Mutating an antibody Fv against an AlpA family regulator

A protein surface that mixes arginines with prolines, aromatic rings and small residues poses a chemical problem. A binder must cover the nonpolar parts, compensate any charged or polar group it takes out of water, and fit without crowding. Here that surface belongs to an AlpA family phage regulatory protein from Pseudomonadota.

Target sequence: MTITKSCPVSLPATGYLRLPEVLGLYPVSRSTWWAGCRSGRYPPPIKLGVRCTAWRVEDIRALIERAANAGAAT

Starting Fv: VH: QVQLVQSGAEVKKPGASVKVSCKASGYTFTDSAIHWVRQAPGQGLEWMGWIHARFDDANYAQKVQGRVTMTADTSTSTAYMDLRSLRSDDTAVYYCARREIGIGLDVWGQGTTVTVSS VL: DIVMTQTPLSLSVTPGQPASISCKSSQSLLASDGITGLYWYLQKPGQPPQLLIYELSNRLSGVPDRFSGSGSGTDFTLKISRVEAEDVGIYYCMQMLGESGTFGQGTKVEIK

Structure prediction before any mutation:
């Protein structure tokens, strides 16, 4: 039996995204995303285990909606 | 309710150091960055930098780079700003402020007066 | 560093009249995600600053609707449609486009 430190194959049901999924939904560069997380502009990641970093879906959805509203004239 | 409570006033001589504390309550300390802003007497606001407790990572304004260290202690939910080699023009009120994700600096501490005089 | 320039630096307003404060940035504040990193704060006498407007035009919860922010790119305006006594203080624009921040010089608003 091999014990390997890796991200779980399945995240908890709905509500979590990994970095590639986040960048696919919120199209900024990887470096821009991490800078924003550190400065408090973007939500910080949640660790779901050793070396398993994720973001809550609702937090990412809120960012997308806010960006869409900022670009849209009212 | 979200609160930032800062340490008390300090009087220092040129060349000394000062360490201001900022204790957070009412939210998860590691969810948001803490920014530091100062205001010299009769002057405007000057951004100094931020610390994010989750990353244990900080960024500093160029004007204070090399003289400032910002840290966070997650066990006490407290951010610190340590300013070294003090000069008379470091006399100011020092504020900490939380950056709410997707908003801005929405909660501010009460301010800490630091006086540097010979 | 991005420079933020406010005009006027001082403004005296008759109660009930509008006020307008200009803020100009040395670089565009429009980020790659379509969000403008421009913020407005009020510092009332003897108090810490308080956030009024975030990301160009969004009022923080509890901020009266007489406050509005607008602009584009490098030119920004805060308007107070009808100035009240409680609006007295110093108004600051601020950029937080990237990892750093910069305040304008401030605009002192007084009642005459």
């Amino acid at each position: 039996m091999t014990i390997t430190k890796s991200c779980p194959v399945s995240l908890p049901a709905t509500g979590y995204l990994r970095l590639p999924e986040v960048l696919g939904l919120y199209p900024v560069s990887r470096s821009t995303w991490w800078a924003g997380c550190r400065s408090g502009r973007y939500p910080p990641p949640i660790k779901l285990g050793v070396r398993c970093t994720a973001w809550r879906v609702e937090d990412i959805r809120a960012l997308i909606e806010r960006a869409a509203n900022a670009g849209a004239a009212t | 309710q979200v609160q930032l409570v800062q340490s008390g006033a300090e009087v220092k001589k040129p060349g000394a150091s000062v360490k201001v504390s900022c204790k957070a309550s009412g939210y998860t300390f590691t969810d948001s960055a803490i920014h530091w802003v100062r205001q010299a007497p009769g002057q405007g606001l000057e951004w100094m930098g931020w610390i994010h407790a989750r990353f244990d990572d900080a960024n500093y304004a160029q004007k204070v780079q090399g003289r400032v260290t910002m840290t966070a202690d997650t066990s006490t939910s407290t951010a610190y700003m340590d300013l070294r080699s003090l000069r008379s023009d470091d006399t100011a009120v020092y504020y900490c402020a939380r950056r709410e994700i997707g908003i801005g600096l929405d909660v501010w501490g009460q301010g800490t007066t630091v006086t540097v005089s010979s | 560093d991005i420079v933020m320039t406010q005009t006027p630096l001082s403004l005296s307003v008759t109660p009930g009249q509008p006020a307008s404060i200009s803020c100009k940035s040395s670089q565009s504040l429009l980020a790659s995600d379509g969000i403008t990193g421009l913020y407005w704060y009020l510092q009332k006498p003897g108090q810490p600053p308080q956030l009024l407007i975030y990301e160009l035009s969004n009022r923080l919860s509890g901020v009266p609707d007489r406050f509005s922010g607008s602009g584009s790119g490098t030119d920004f305006t805060l308007k107070i449609s009808r100035v009240e006594a409680e609006d007295v203080g110093i108004y600051y624009c601020m950029q937080m486009l990237g990892e750093s921040g910069t305040f304008g010089q401030g605009t002192k608003v007084e009642i005459k």

Every structure and binding effect described here is a computational prediction, with nothing measured. Binder residues are marked VH or VL and numbered sequentially along each chain. Each round mutates the best design so far, called the reference, and is compared with it.

1. VL Gly98→Asp places an acid in CDR-L3, where glycine only grazes target Ser39. According to the structural model, the mutation leaves binding essentially unaffected. The aspartate likewise only brushes Ser39, apparently finding no charged partner in this setting, and is not kept.

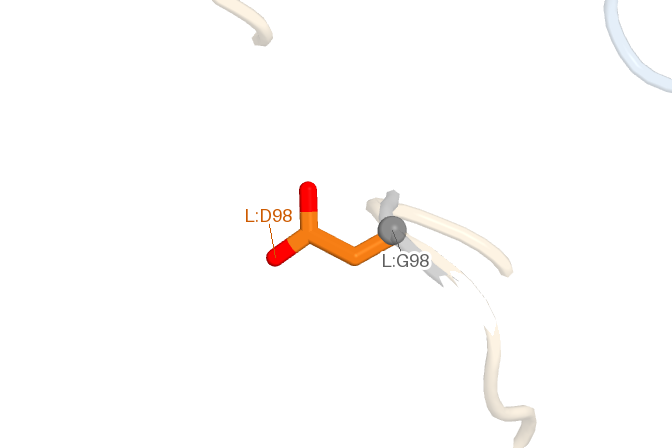
VL Gly98→Asp, with no target residue near enough to draw; close-ups show old side chains in gray, new ones in orange and target residues in blue. Only one of the repeated predictions is pictured each time, with dashes for its possible hydrogen bonds; the text goes by what most predictions agree on, which may be fewer bonds.

2. VH Gly102→Phe adds a ring to CDR-H3 at a position in faint contact with target Arg41 and Arg66. Predicted affinity is about the same. The ring lies against target Ala62, Leu63 and Arg66, and VL Ile35 also reaches Arg66. The contacts do not explain why this extra packing brings no gain, and glycine stays.

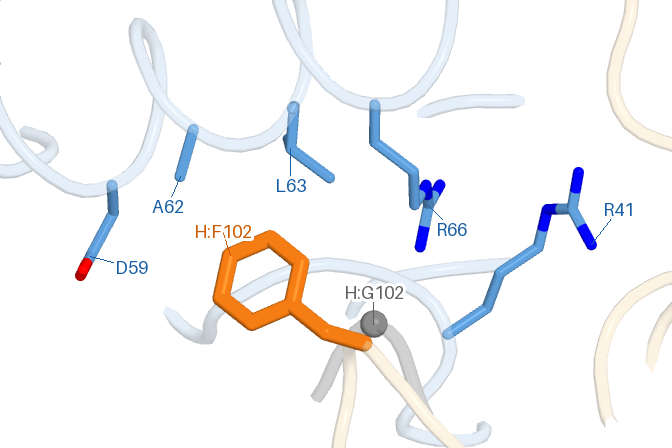
VH Gly102→Phe with target Ala62, Leu63 and Arg66.

3. VL Ala31→Trp + VL Asp33→Trp enlarges two CDR-L1 residues. The alanine skims target Arg41, while the aspartate forms a salt bridge with it and hydrogen bonds to target Tyr26 and Tyr42. The pair seems to diminish predicted affinity sharply and is dropped. No reliable binding arrangement emerges. Lost polar bonds or added bulk could be responsible, and the two mutations cannot be separated.

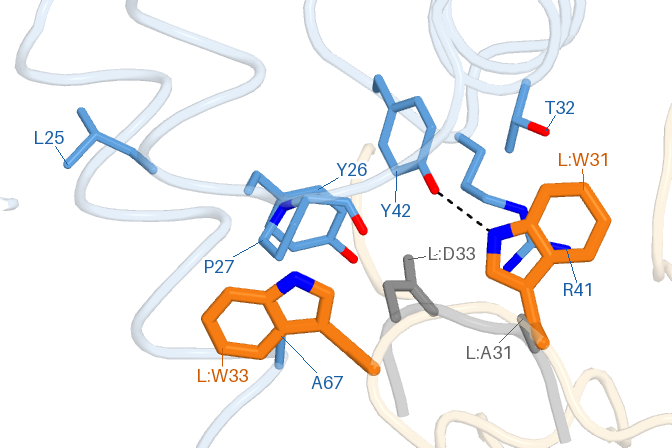
VL Ala31→Trp + VL Asp33→Trp with target Tyr26, Pro27, Arg41 and Tyr42.

4. VH Phe55→Arg replaces a CDR-H2 ring nestled among target Trp34, Cys37, Arg38, Pro44 and Pro45. In the model, this decreases binding, so phenylalanine stays. The arginine cannot be placed with confidence, but a positive charge probably suits this largely nonpolar patch poorly, especially beside Arg38.

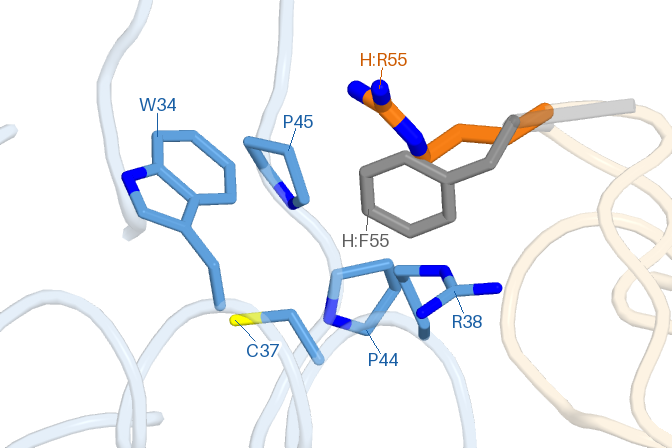
VH Phe55→Arg with target Trp34, Cys37, Arg38, Pro44 and Pro45.

5. VH Glu100→Asn neutralizes a CDR-H3 residue that has no consistent contact with the target. Computed affinity is essentially unaltered. Asparagine also stays out of the interface, and a hydrogen bond from VH His35 to the target Ser39 backbone disappears without evident cost. The reference stands.

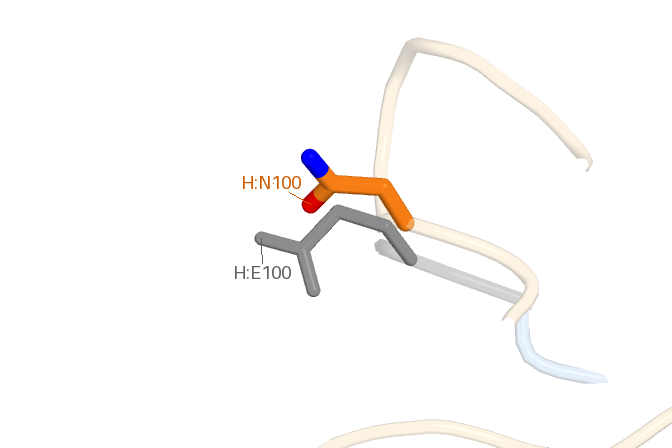
VH Glu100→Asn, with no target residue within drawing distance.

6. VH Trp50→Pro shrinks a CDR-H2 residue that rests against target Arg38 and Ser39. The mutation seems to enhance predicted affinity, and this design becomes the reference. Proline still touches Ser39, and new hydrogen bonds join VH Arg99 to Ser39 and VL Ser32 to the target Pro27 backbone. VH His52 and VH Asp57 stop packing against Arg38. Removing the bulky indole may let the target settle differently across both chains.

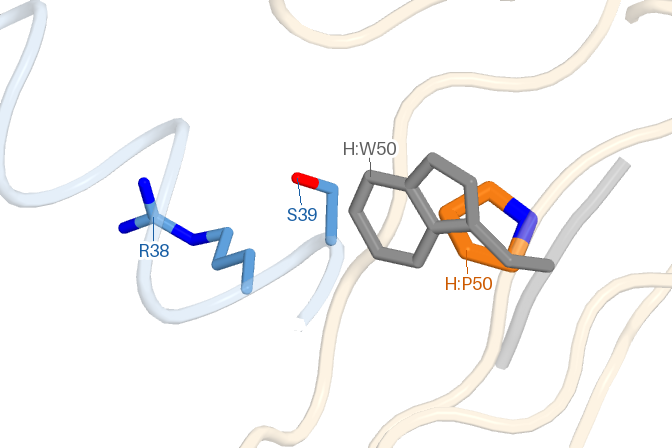
VH Trp50→Pro with target Arg38 and Ser39.

7. VH Arg54→Glu reverses the charge of a CDR-H2 residue that leans on target Pro44 and hydrogen bonds to the Pro45 backbone. The model predicts little change in binding, and arginine is retained. Glutamate makes only glancing contact with target Pro44, Pro45 and Lys47, suggesting that the original contacts contribute little overall.

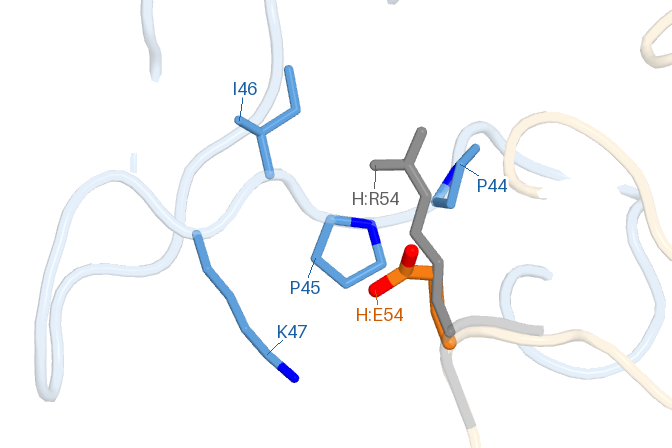
VH Arg54→Glu with target Pro44, Pro45, Ile46 and Lys47.

8. VH His52→Tyr puts a larger ring where CDR-H2 meets target Pro44. Predicted affinity is severely compromised, and histidine stays. The resulting complex is too uncertain to read, though the longer side chain may not fit the available space.

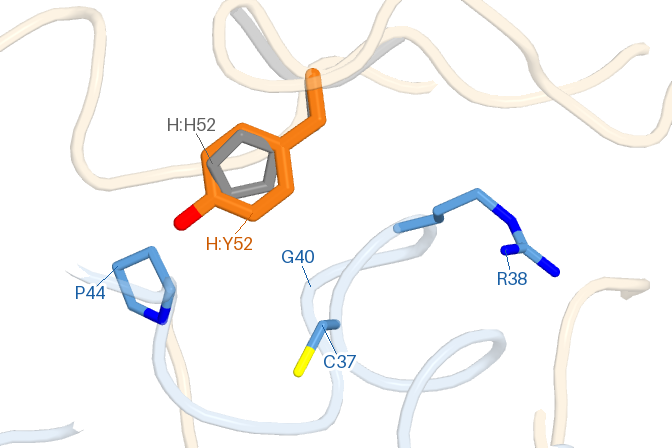
VH His52→Tyr with target Cys37, Arg38, Gly40 and Pro44.

9. VH Ala33→Glu lengthens and charges a CDR-H1 side chain that sits against target Ser39. This appears to diminish computed affinity greatly, so alanine remains. No dependable pose is found. A spot that accommodates a methyl group plausibly lacks the room and water a carboxylate needs, even with target arginines nearby.

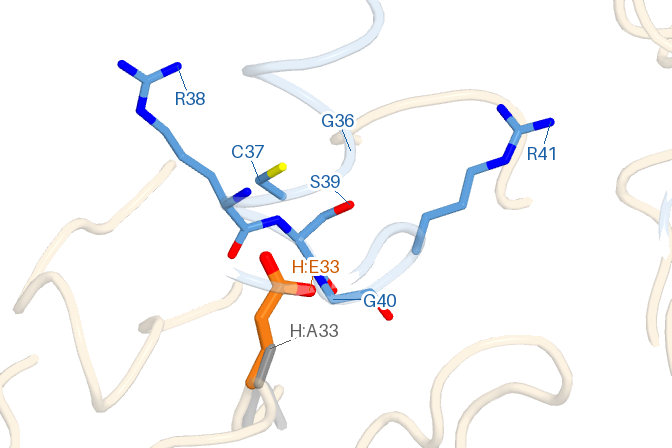
VH Ala33→Glu laid onto the reference pose, with target Gly36 through Arg41.

10. VL Met96→Leu + VL Gly98→Asp alters CDR-L3, where methionine makes no lasting target contact and glycine just reaches target Ser39. According to the model, the pair increases binding, and both mutations enter the reference. Leucine stays off the target, while aspartate meets target Ala35 and forms a salt bridge with Arg41. VH Ile101 gains contact with Arg41, although VL Leu97 loses its backbone hydrogen bond to that residue and VL Glu99 leaves Ala35. The new charge pair is an attractive explanation, but aspartate alone was neutral in round 1, so it may depend on VL Leu96, VH Pro50 or both.

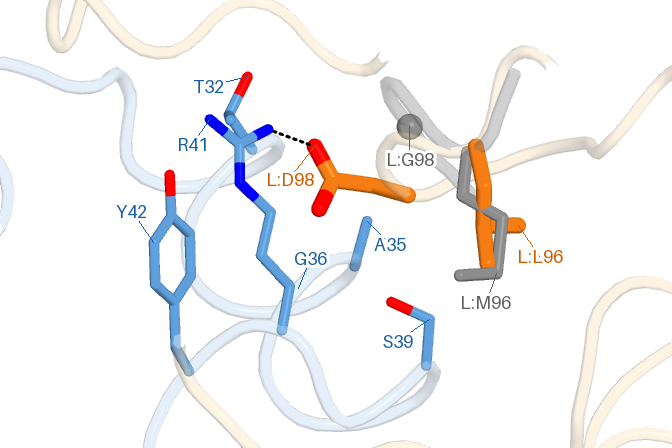
VL Met96→Leu + VL Gly98→Asp with target Ala35, Ser39 and Arg41.

11. VH Arg99→Leu replaces a CDR-H3 residue that hydrogen bonds to target Ser39 and lies along Gly40 and Arg41. Modelled affinity is reduced, and arginine stays. Leucine preserves the packing but loses the hydrogen bond, and both VL Asp33 and VL Asp98 lose their salt bridges with target Arg41. The VH arginine may therefore help organize a polar network spanning both chains.

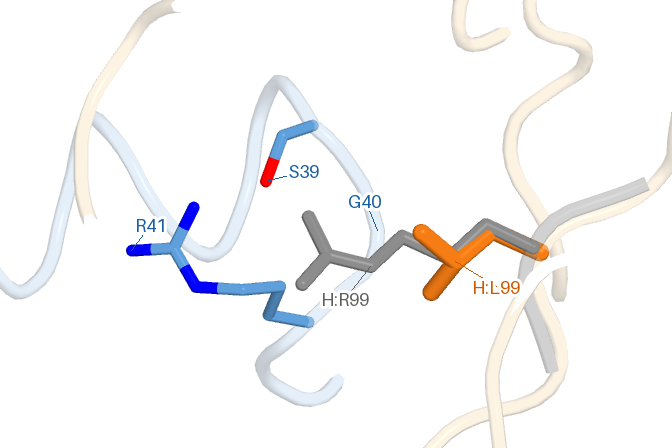
VH Arg99→Leu with target Ser39, Gly40 and Arg41.

12. VH Gly102→Tyr + VL Asp98→Trp replaces a glycine grazing target Arg66 and the aspartate engaging target Ala35 and Arg41. The pair seems to diminish predicted affinity and is set aside. Tyrosine covers target Ala62, Leu63 and Arg66 and hydrogen bonds to the Asp59 backbone, while tryptophan touches target Thr32. Since a ring at VH 102 was neutral in round 2, the lost salt bridge is the likelier cause, though neither mutation is tested alone.

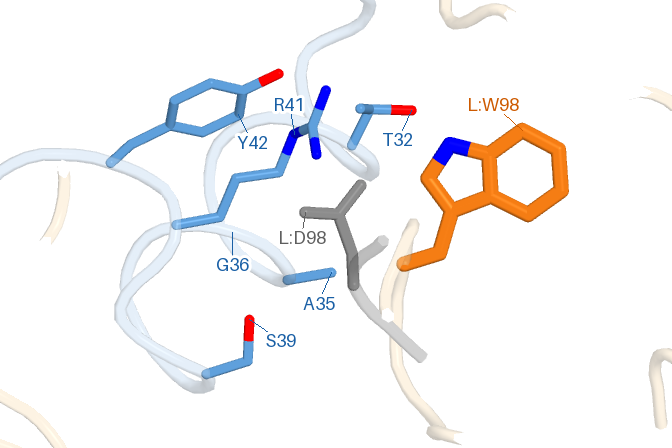
VL Asp98→Trp with target Thr32, Ala35 and Arg41.

13. VH Pro50→Trp + VL Asp98→Gly restores two starting residues, replacing the proline on target Ser39 and the aspartate on target Ala35 and Arg41. The model predicts a large decrease in binding, so the reference holds. Tryptophan regains target Arg38, but the aspartate's salt bridge and both hydrogen bonds acquired in round 6 vanish. Only VL Leu96 now differs from the start, and it evidently cannot sustain the gains by itself.

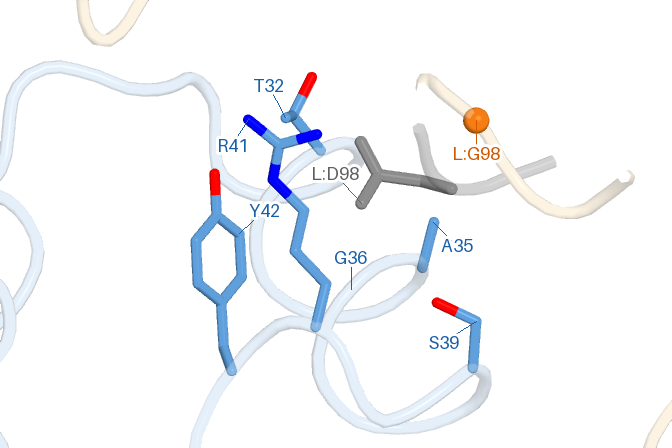
VL Asp98→Gly with target Ala35, Ser39 and Arg41.

14. VH His52→Tyr again replaces the histidine on target Pro44, now with the round 10 mutations present. Expected affinity is again severely compromised, and the mutation is discarded. This time tyrosine is seen against target Cys37, Gly40 and Pro44, while VH Ala33 loses target Ser39. The larger ring may gain its contacts by disturbing the fit around it.

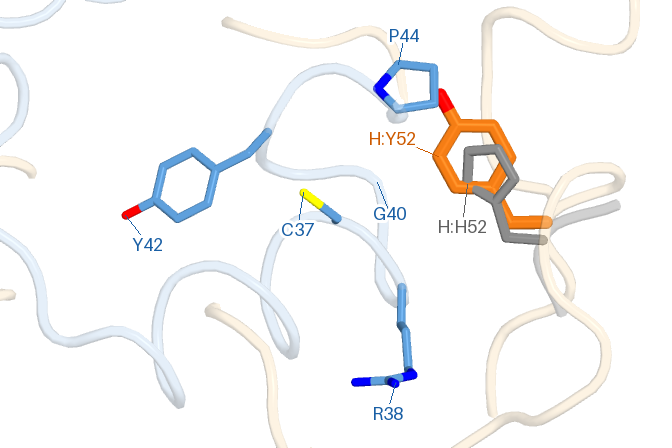
VH His52→Tyr with target Cys37, Gly40, Tyr42 and Pro44.

15. VH Arg54→Ser + VL Leu97→Gly trims an arginine contacting target Pro44 and Pro45 and a leucine skimming target Ser39 and Arg41. The pair seems to leave predicted affinity intact and is not adopted. Both new residues scarcely reach the target. VL Asp98 gains contacts with Ser39 and Arg41, perhaps offsetting those lost between VH Ala33 and Ser39 and between VL Ser32 and target Pro27.

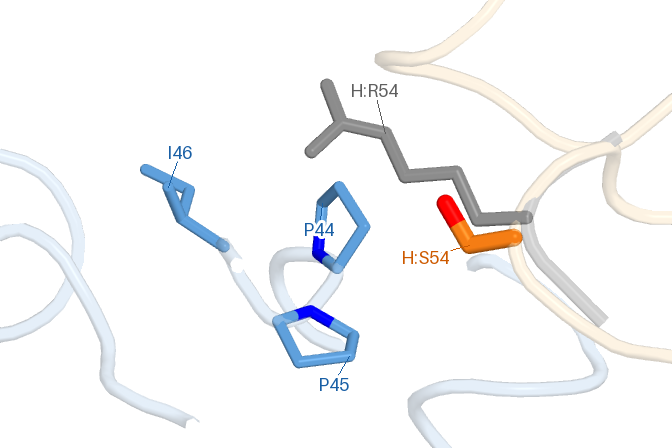
VH Arg54→Ser with target Pro44, Pro45 and Ile46.

16. VH Asp57→Gln + VL Asp33→Tyr replaces two acids, the first paired with target Arg38 and the second bonded to target Tyr26, Arg41 and Tyr42. In the model, binding decreases, so both aspartates stay. Glutamine hardly reaches Arg38, while tyrosine rests on target Tyr26, Pro27 and Ala67 and hydrogen bonds to the Pro27 backbone. These contacts probably fail to repay the lost salt bridges, though each mutation's share is unknown.

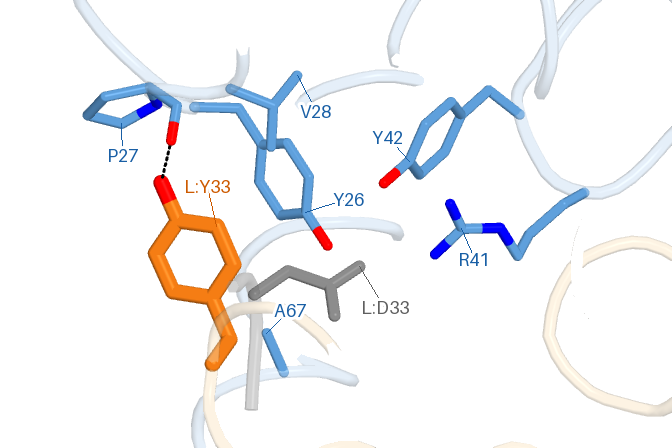
VL Asp33→Tyr with target Tyr26, Pro27, Arg41, Tyr42 and Ala67.

17. VL Gly34→Ser adds a small polar side chain where CDR-L1 brushes target Ala70. Predicted affinity is essentially unaltered, and glycine stays. Serine only grazes target Ala67, Ala70 and Gly71, consistent with a position on the rim of the interface.

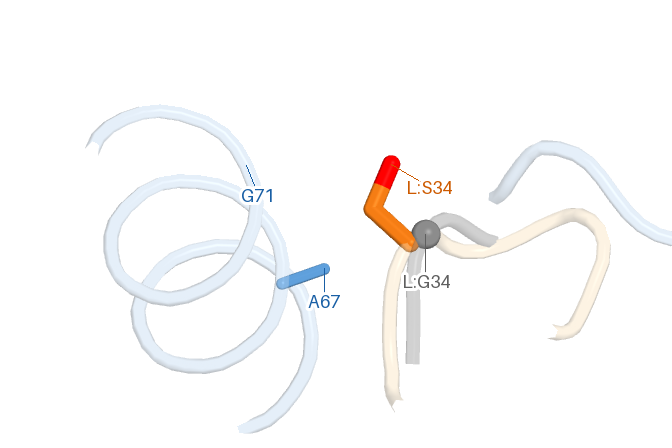
VL Gly34→Ser with target Ala67 and Gly71.

The best design overall carries VH Trp50→Pro + VL Met96→Leu + VL Gly98→Asp. It is predicted to bind far better than the starting Fv, with moderate confidence in the modelled interface.

Final Fv: VH: QVQLVQSGAEVKKPGASVKVSCKASGYTFTDSAIHWVRQAPGQGLEWMGPIHARFDDANYAQKVQGRVTMTADTSTSTAYMDLRSLRSDDTAVYYCARREIGIGLDVWGQGTTVTVSS VL: DIVMTQTPLSLSVTPGQPASISCKSSQSLLASDGITGLYWYLQKPGQPPQLLIYELSNRLSGVPDRFSGSGSGTDFTLKISRVEAEDVGIYYCMQLLDESGTFGQGTKVEIK

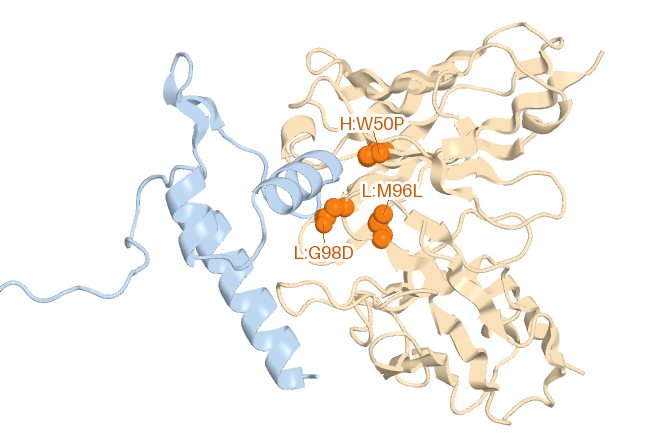
The final complex, with the target in pale blue, the binder in pale orange and side chains that differ from the start as orange spheres.

The predictions favor a binder that fits closely around the target stretch from Trp34 to Pro45 and meets its arginines with acids. VL Asp33 and VL Asp98 pair with target Arg41, and VH Asp57 pairs with target Arg38, although VL Asp98 is favored only in the company of VH Pro50 and VL Leu96. Target Ser39 is best served by compact residues at VH 33 and VH 50 and a hydrogen bond donor, arginine, at VH 99. The nonpolar patch around target Trp34 and Pro44 suits an aromatic ring at VH 55 and the modest ring of histidine at VH 52.

The same predictions argue against enlarging VH 52, introducing glutamate at VH 33 or arginine at VH 55, and trading the VL aspartates for aromatic bulk. VH 54, VH 100, VH 102 and VL 34 each tolerate a substitution without computed benefit, so extra contact at the edges appears to matter less than fit and charge pairing at the center.